The starting design is a 121-residue nanobody that rests against the strands and neighbouring loops of a DUF3630 domain-containing protein from Pseudoalteromonas, using all three CDRs and part of its framework. All structures and binding outcomes here are computed, not measured.

Target sequence: MKFNHIYQDVIVNEVKLKRAGSEFQVFVTFQTQSETLHVVLNGVREIDNISDLLEAKQLWLEYSESDQAEYGKFTLGISHESYTEICFDSLG

Starting nanobody: QVQLVESGGGMVQPGGSLRLSCAASGFTLSDSVMHWVRRAPGKGPEWVSTIVKFTSDTSYADSVEGRFTISRDNAKNTLYLQMNSLKPEDTALYYCAKRDEDSGSSGLSYWGQGTQVTVSS

Residues are numbered sequentially along each chain, not by an antibody scheme. The binder's CDR2 lies across the target's Asn4, His5, Ile6 and Trp60. Binder His35 and Trp47 meet target Tyr83, binder Val33 sits against target Glu62, and framework Asp62 and Glu65 pair with target Lys57. CDR3 holds target Glu85 through the side chain of Arg99 and the backbone of Gly107. Each mutant is built on, and compared with, the best binder so far, called the baseline.

Predicted affinity after Val52Leu + Arg99Lys stands about level with the baseline. In CDR2, leucine keeps valine's contacts with target Asn4, Ile6 and Trp60 and also reaches His5. In CDR3, lysine preserves the salt bridge to target Glu85 and adds a hydrogen bond to Thr75. These conservative substitutions add contacts without a clear benefit, and neither is kept.

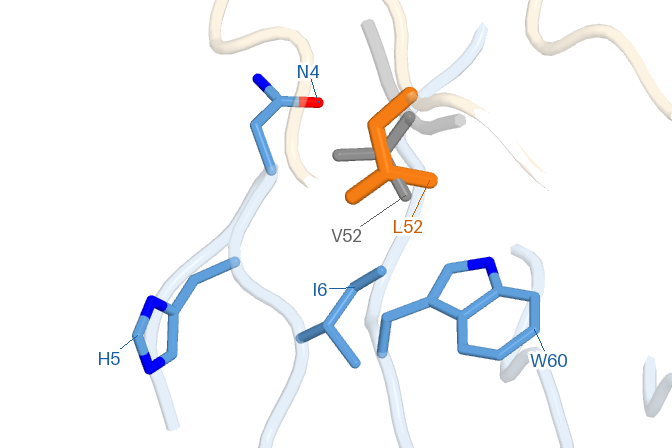
Val52Leu is shown with the old side chain in gray, the new one in orange, and target Asn4, His5, Ile6 and Trp60 in blue. Each close-up shows one of several predicted models, with close polar atoms joined by dashes; the description keeps to bonds found in a majority of the models.

With Asp57Ala + Glu101Asp, binding is expected to decrease. Asp57 in CDR2 hydrogen-bonds to target His5 and the Ile6 backbone, which an alanine side chain cannot do. Glu101 in CDR3 only grazes target Ser64, Ser66 and Ala69. The mutant cannot be placed reliably on the target, and this pair alone does not show which substitution matters.

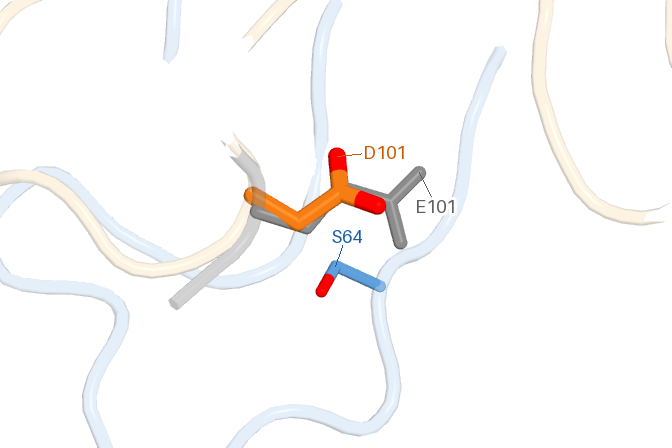
Glu101Asp is shown beside target Ser64.

The affinity of Asp57Ala alone is predicted to sink below the baseline. This substitution is therefore enough to do harm. The bound arrangement is again uncertain, but the likely cause is removal of the carboxylate that fastens CDR2 to the target loop at His5 and Ile6.

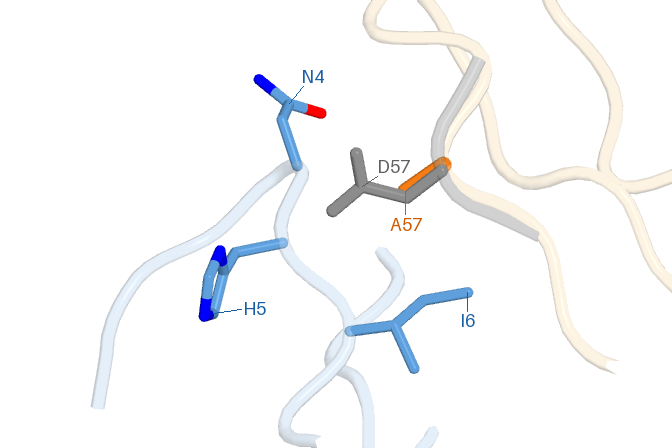
Asp57Ala is shown with target Asn4, His5 and Ile6.

As a result of Ser103Asp + Gly107Asn, predicted affinity is lost. In CDR3, Ser103 lies just within reach of target Glu70, and the Gly107 backbone bonds to target Glu85. Aspartate might be repelled by the former, or asparagine might disturb the bond to the latter. With no dependable model of the complex, both explanations remain open.

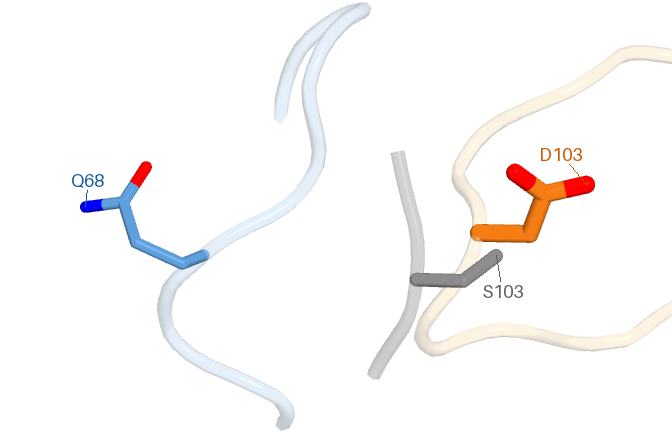
Ser103Asp is shown near target Gln68.

Computed affinity after Ser106Val is roughly that of the baseline. This CDR3 position gives up a hydrogen bond to target Glu46 and instead leans a nonpolar side chain against Glu85. The exchange appears to be even, and the starting design remains the baseline.

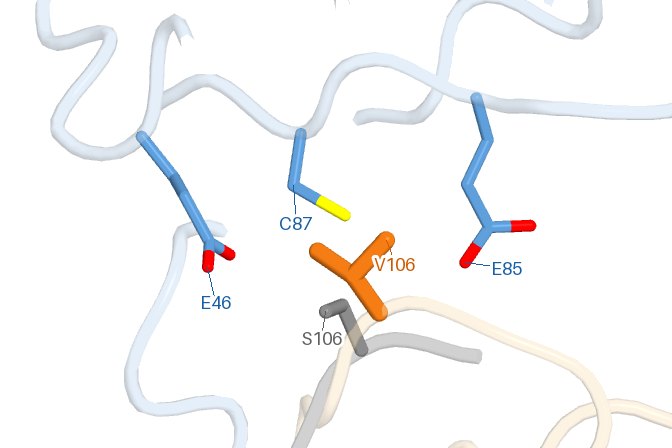
Ser106Val is shown among target Glu46, Glu85 and Cys87.

Once His35Met is introduced, binding is expected to weaken. The histidine in CDR1 lies against target Tyr83, and a flexible methionine may be a poor replacement for a flat ring next to an aromatic partner. That remains an inference, because the mutant's position on the target is unresolved.

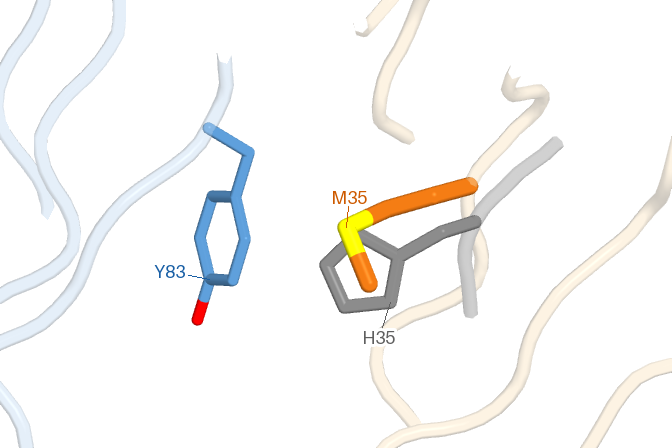
His35Met is shown next to target Tyr83.

The Ser106Pro mutant's affinity is predicted to rise above the baseline. Proline drops serine's hydrogen bond to target Glu46 and settles against Tyr71, a ring-on-ring contact that suits it well. Nearby, the backbones of binder Glu101, Asp102 and Ser103 gain hydrogen bonds to target Ser64, Ser66 and the Glu70 backbone, respectively, although binder Arg99 loses its salt bridge to Glu85. Since valine brings no gain here, proline's restraint on the loop's shape probably matters more than nonpolar character alone. This mutant becomes the baseline.

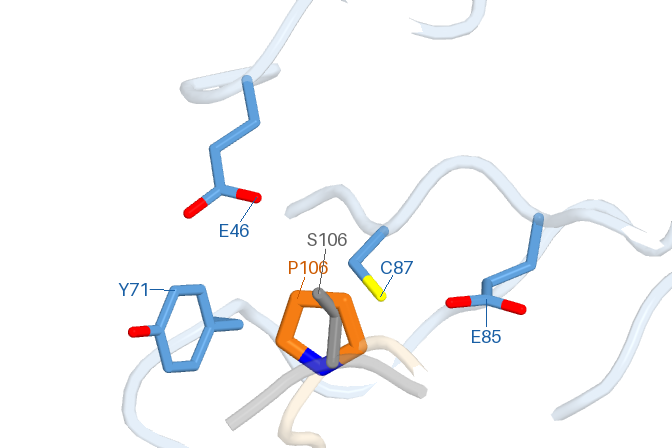
Ser106Pro is shown with target Glu46, Tyr71, Glu85 and Cys87.

Through Asp57Thr + Gly107Arg, a great deal of predicted affinity is lost. Threonine removes the carboxylate that bonds to target His5 and Ile6, while arginine adds bulk where the binder's backbone meets target Glu85. Both attachments may suffer, but there is no trustworthy structure, and the loss cannot be divided between the substitutions.

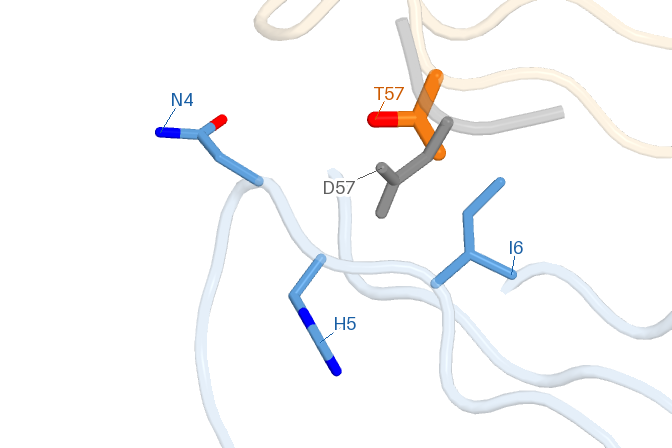
Asp57Thr is shown with target Asn4, His5 and Ile6.

Modelled affinity after Gly104Lys stands below the baseline. This CDR3 glycine only skims target Tyr71, Gly72 and Cys87. Lysine presses against Tyr71 and Lys73, bringing like charges together. Binder Pro106 gains contact with target Glu85 and Cys87, but Arg99 loses the salt bridge it now makes to target Glu62, along with its packing against Thr75 and Glu85. Repulsion and a displaced arginine plausibly outweigh the added contact.

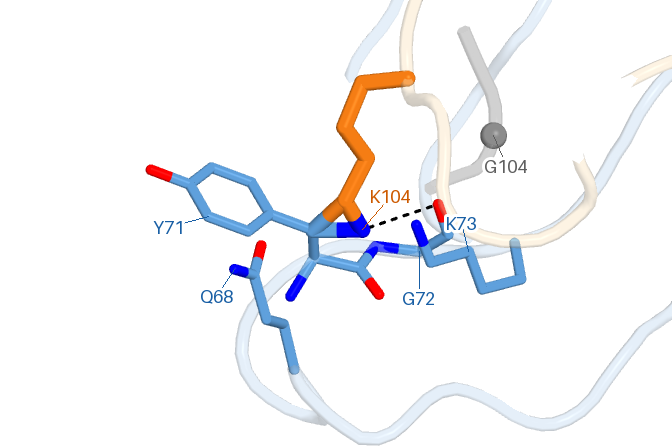
Gly104Lys is shown with target Gln68, Tyr71, Gly72 and Lys73.

With Phe54Tyr + Ser103Thr, binding is expected to increase. Position 54 in CDR2 hardly reaches target Asn4 with either ring, and position 103 keeps its backbone bond to target Glu70, so their own contacts do not explain the gain. A new hydrogen bond does link the backbones of binder Asp102 and target Ala69, suggesting a better-seated CDR3. Neither substitution can be credited alone, and both join Pro106 in the baseline.

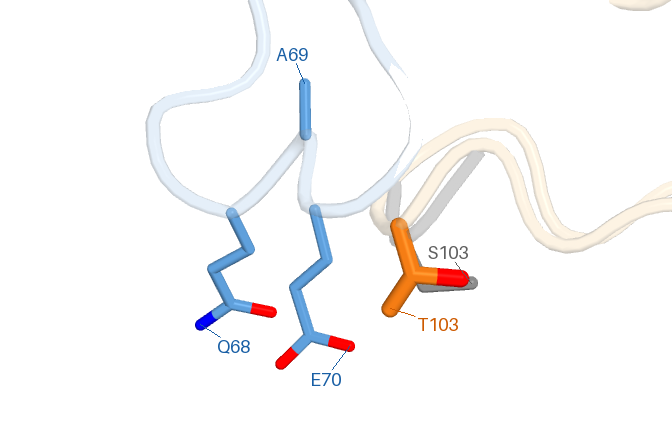
Ser103Thr is shown beside target Gln68, Ala69 and Glu70.

The affinity of Lys53Arg + Arg99His is predicted to sink far below the baseline. Lys53 in CDR2 bonds to the backbone of target Tyr63. Binder Arg99 pairs with target Glu62, hydrogen-bonds to Thr75 and lies along Glu85. Histidine is shorter and mostly uncharged, so it may serve this acidic patch poorly. However, no reliable complex emerges, and the bulkier arginine at 53 could also contribute.

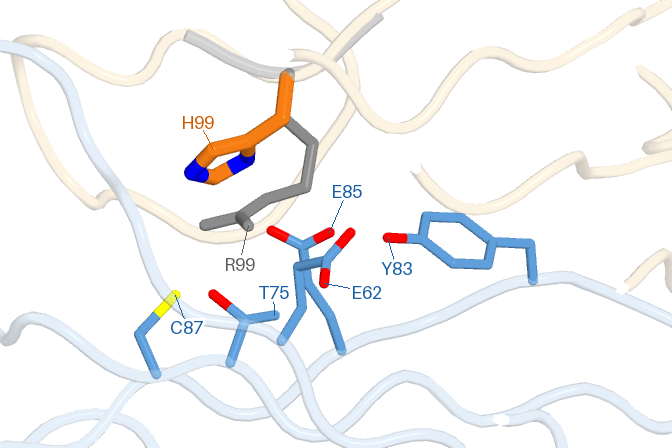
Arg99His is shown among target Glu62, Thr75, Tyr83, Glu85 and Cys87.

When Asp57Ala is made on the current baseline, much predicted affinity is lost. This time the contacts can be read: alanine still touches target Ile6, but the hydrogen bonds to His5 and the Ile6 backbone are gone. The backbone link between binder Asp102 and target Ala69 also disappears. Packing alone seems unable to replace aspartate's polar bonds, in keeping with the earlier mutants at this position.

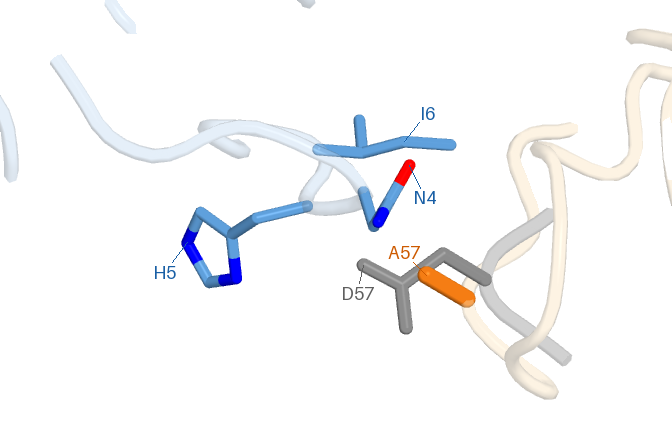
Asp57Ala is shown facing target Asn4, His5 and Ile6.

Predicted affinity after Ser59Thr stands about even with the baseline. In the baseline, this CDR2 serine rests on target Gln58. Threonine hydrogen-bonds to that residue and extends the packing to Ile6 and Trp60. The richer contacts bring no evident advantage, so serine stays.

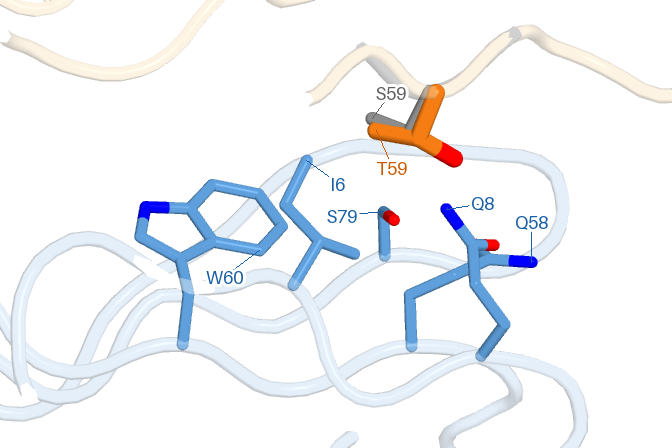
Ser59Thr is shown with target Ile6, Gln8, Gln58, Trp60 and Ser79.

Once Gly107Glu is introduced, binding is expected to decrease. The backbone hydrogen bond to target Glu85 gives way to a glancing contact, although binder Pro106 now rests against that residue. Placing one carboxylate near another may hurt, but so may having any side chain at this point in CDR3.

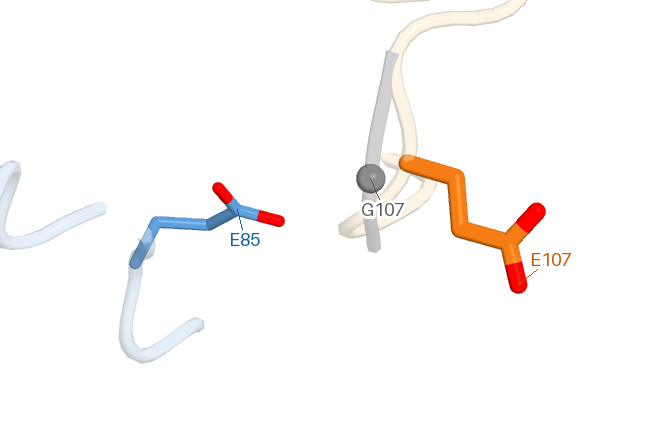
Gly107Glu is shown beside target Glu85.

The Ser105Ile mutant's affinity is predicted to stay close to the baseline. Both serine and isoleucine at this CDR3 position lie against target Tyr71. The larger, more hydrophobic side chain finds no new partner and is not carried forward.

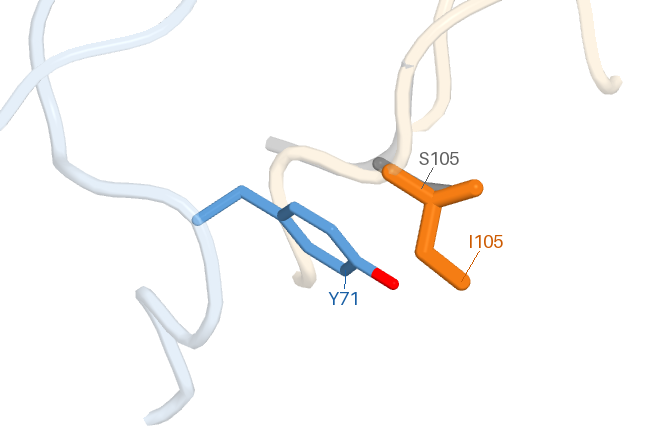
Ser105Ile is shown next to target Tyr71.

As a result of Gly107Leu, computed affinity drops sharply. The backbone bond to target Glu85 is again lost, as is the link between binder Asp102 and target Ala69. A restored salt bridge from binder Arg99 to Glu85 and packing by Pro106 do not compensate. Leucine is neutral, so charge cannot be the whole problem here. Glycine's small size or backbone freedom probably allows the close approach, which would also fit the mutants containing asparagine and arginine.

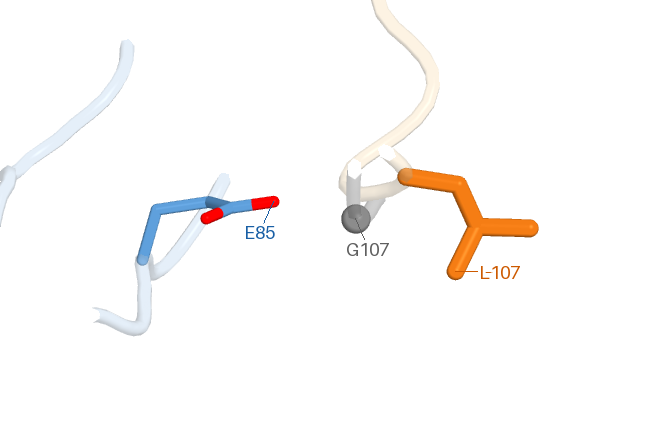
Gly107Leu is shown beside target Glu85.

Predicted affinity after Val33Ser stands far above the baseline. Valine in CDR1 sets a nonpolar surface against target Glu62, whereas serine offers it a hydrogen bond. The neighbouring charges also change partners. Binder Lys53 now lies against Glu62 and forms a salt bridge with it, while Arg99 leaves target Glu62 and Thr75 to pair with Glu85. The small hydroxyl side chain probably both satisfies the carboxylate and makes room for lysine, giving each of these glutamates its own positive partner. The substitution is kept.

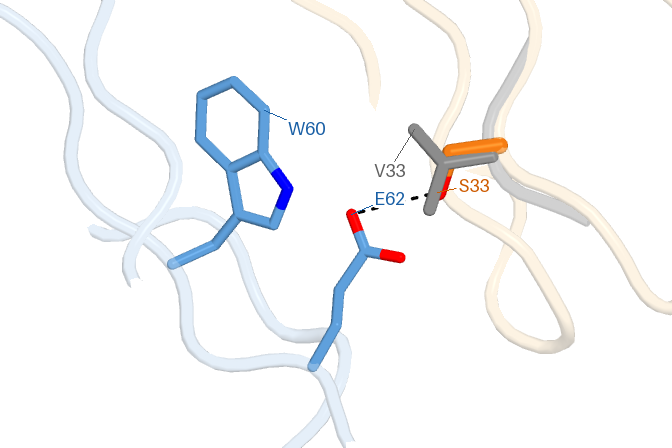
Val33Ser is shown with target Trp60 and Glu62.

The best design overall is Val33Ser + Phe54Tyr + Ser103Thr + Ser106Pro. It is predicted to bind far better than the starting nanobody, and its interface is modelled with confidence.

Its sequence: QVQLVESGGGMVQPGGSLRLSCAASGFTLSDSSMHWVRRAPGKGPEWVSTIVKYTSDTSYADSVEGRFTISRDNAKNTLYLQMNSLKPEDTALYYCAKRDEDTGSPGLSYWGQGTQVTVSS

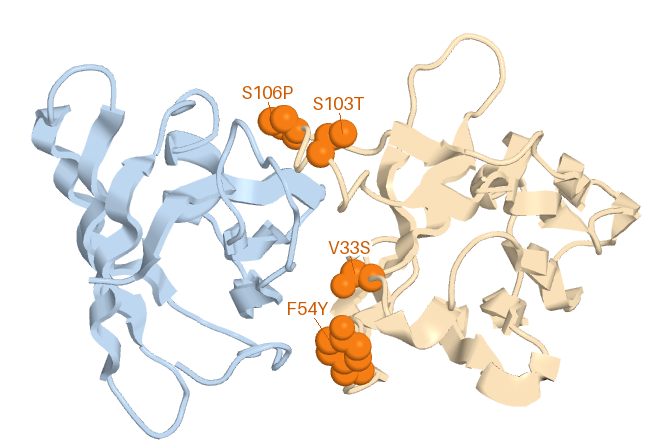
The whole final complex is shown with the target in pale blue, the binder in pale orange, and the side chains that differ from the start as orange spheres.

Against this target, the predictions favor a binder that meets the acidic strand surface with polar and positive groups: serine at 33 and lysine at 53 for target Glu62, and a long, positively charged side chain at 99 for Glu85. They also favor aspartate at 57 to hold the target loop at His5 and Ile6. CDR3 appears to depend largely on backbone shape, with proline at 106 against target Tyr71 and glycine at 107 bonded to Glu85. Binder Tyr54 and Thr103 are supported only as a pair.

Around these positions, binder His35, Trp47 and Leu108 gather on target Tyr83, binder Thr50 and Val52 cover Trp60, and the framework acids pair with Lys57, though of these only His35 is tested alone. Binder positions 52, 59 and 105 accept the larger side chains tried, without predicted gain. The changes to avoid are removing the carboxylate at 57, adding a side chain at 107, exchanging the ring at 35 for methionine, placing lysine at 104 near target Lys73, and leaving nonpolar valine at 33 against the charge of target Glu62.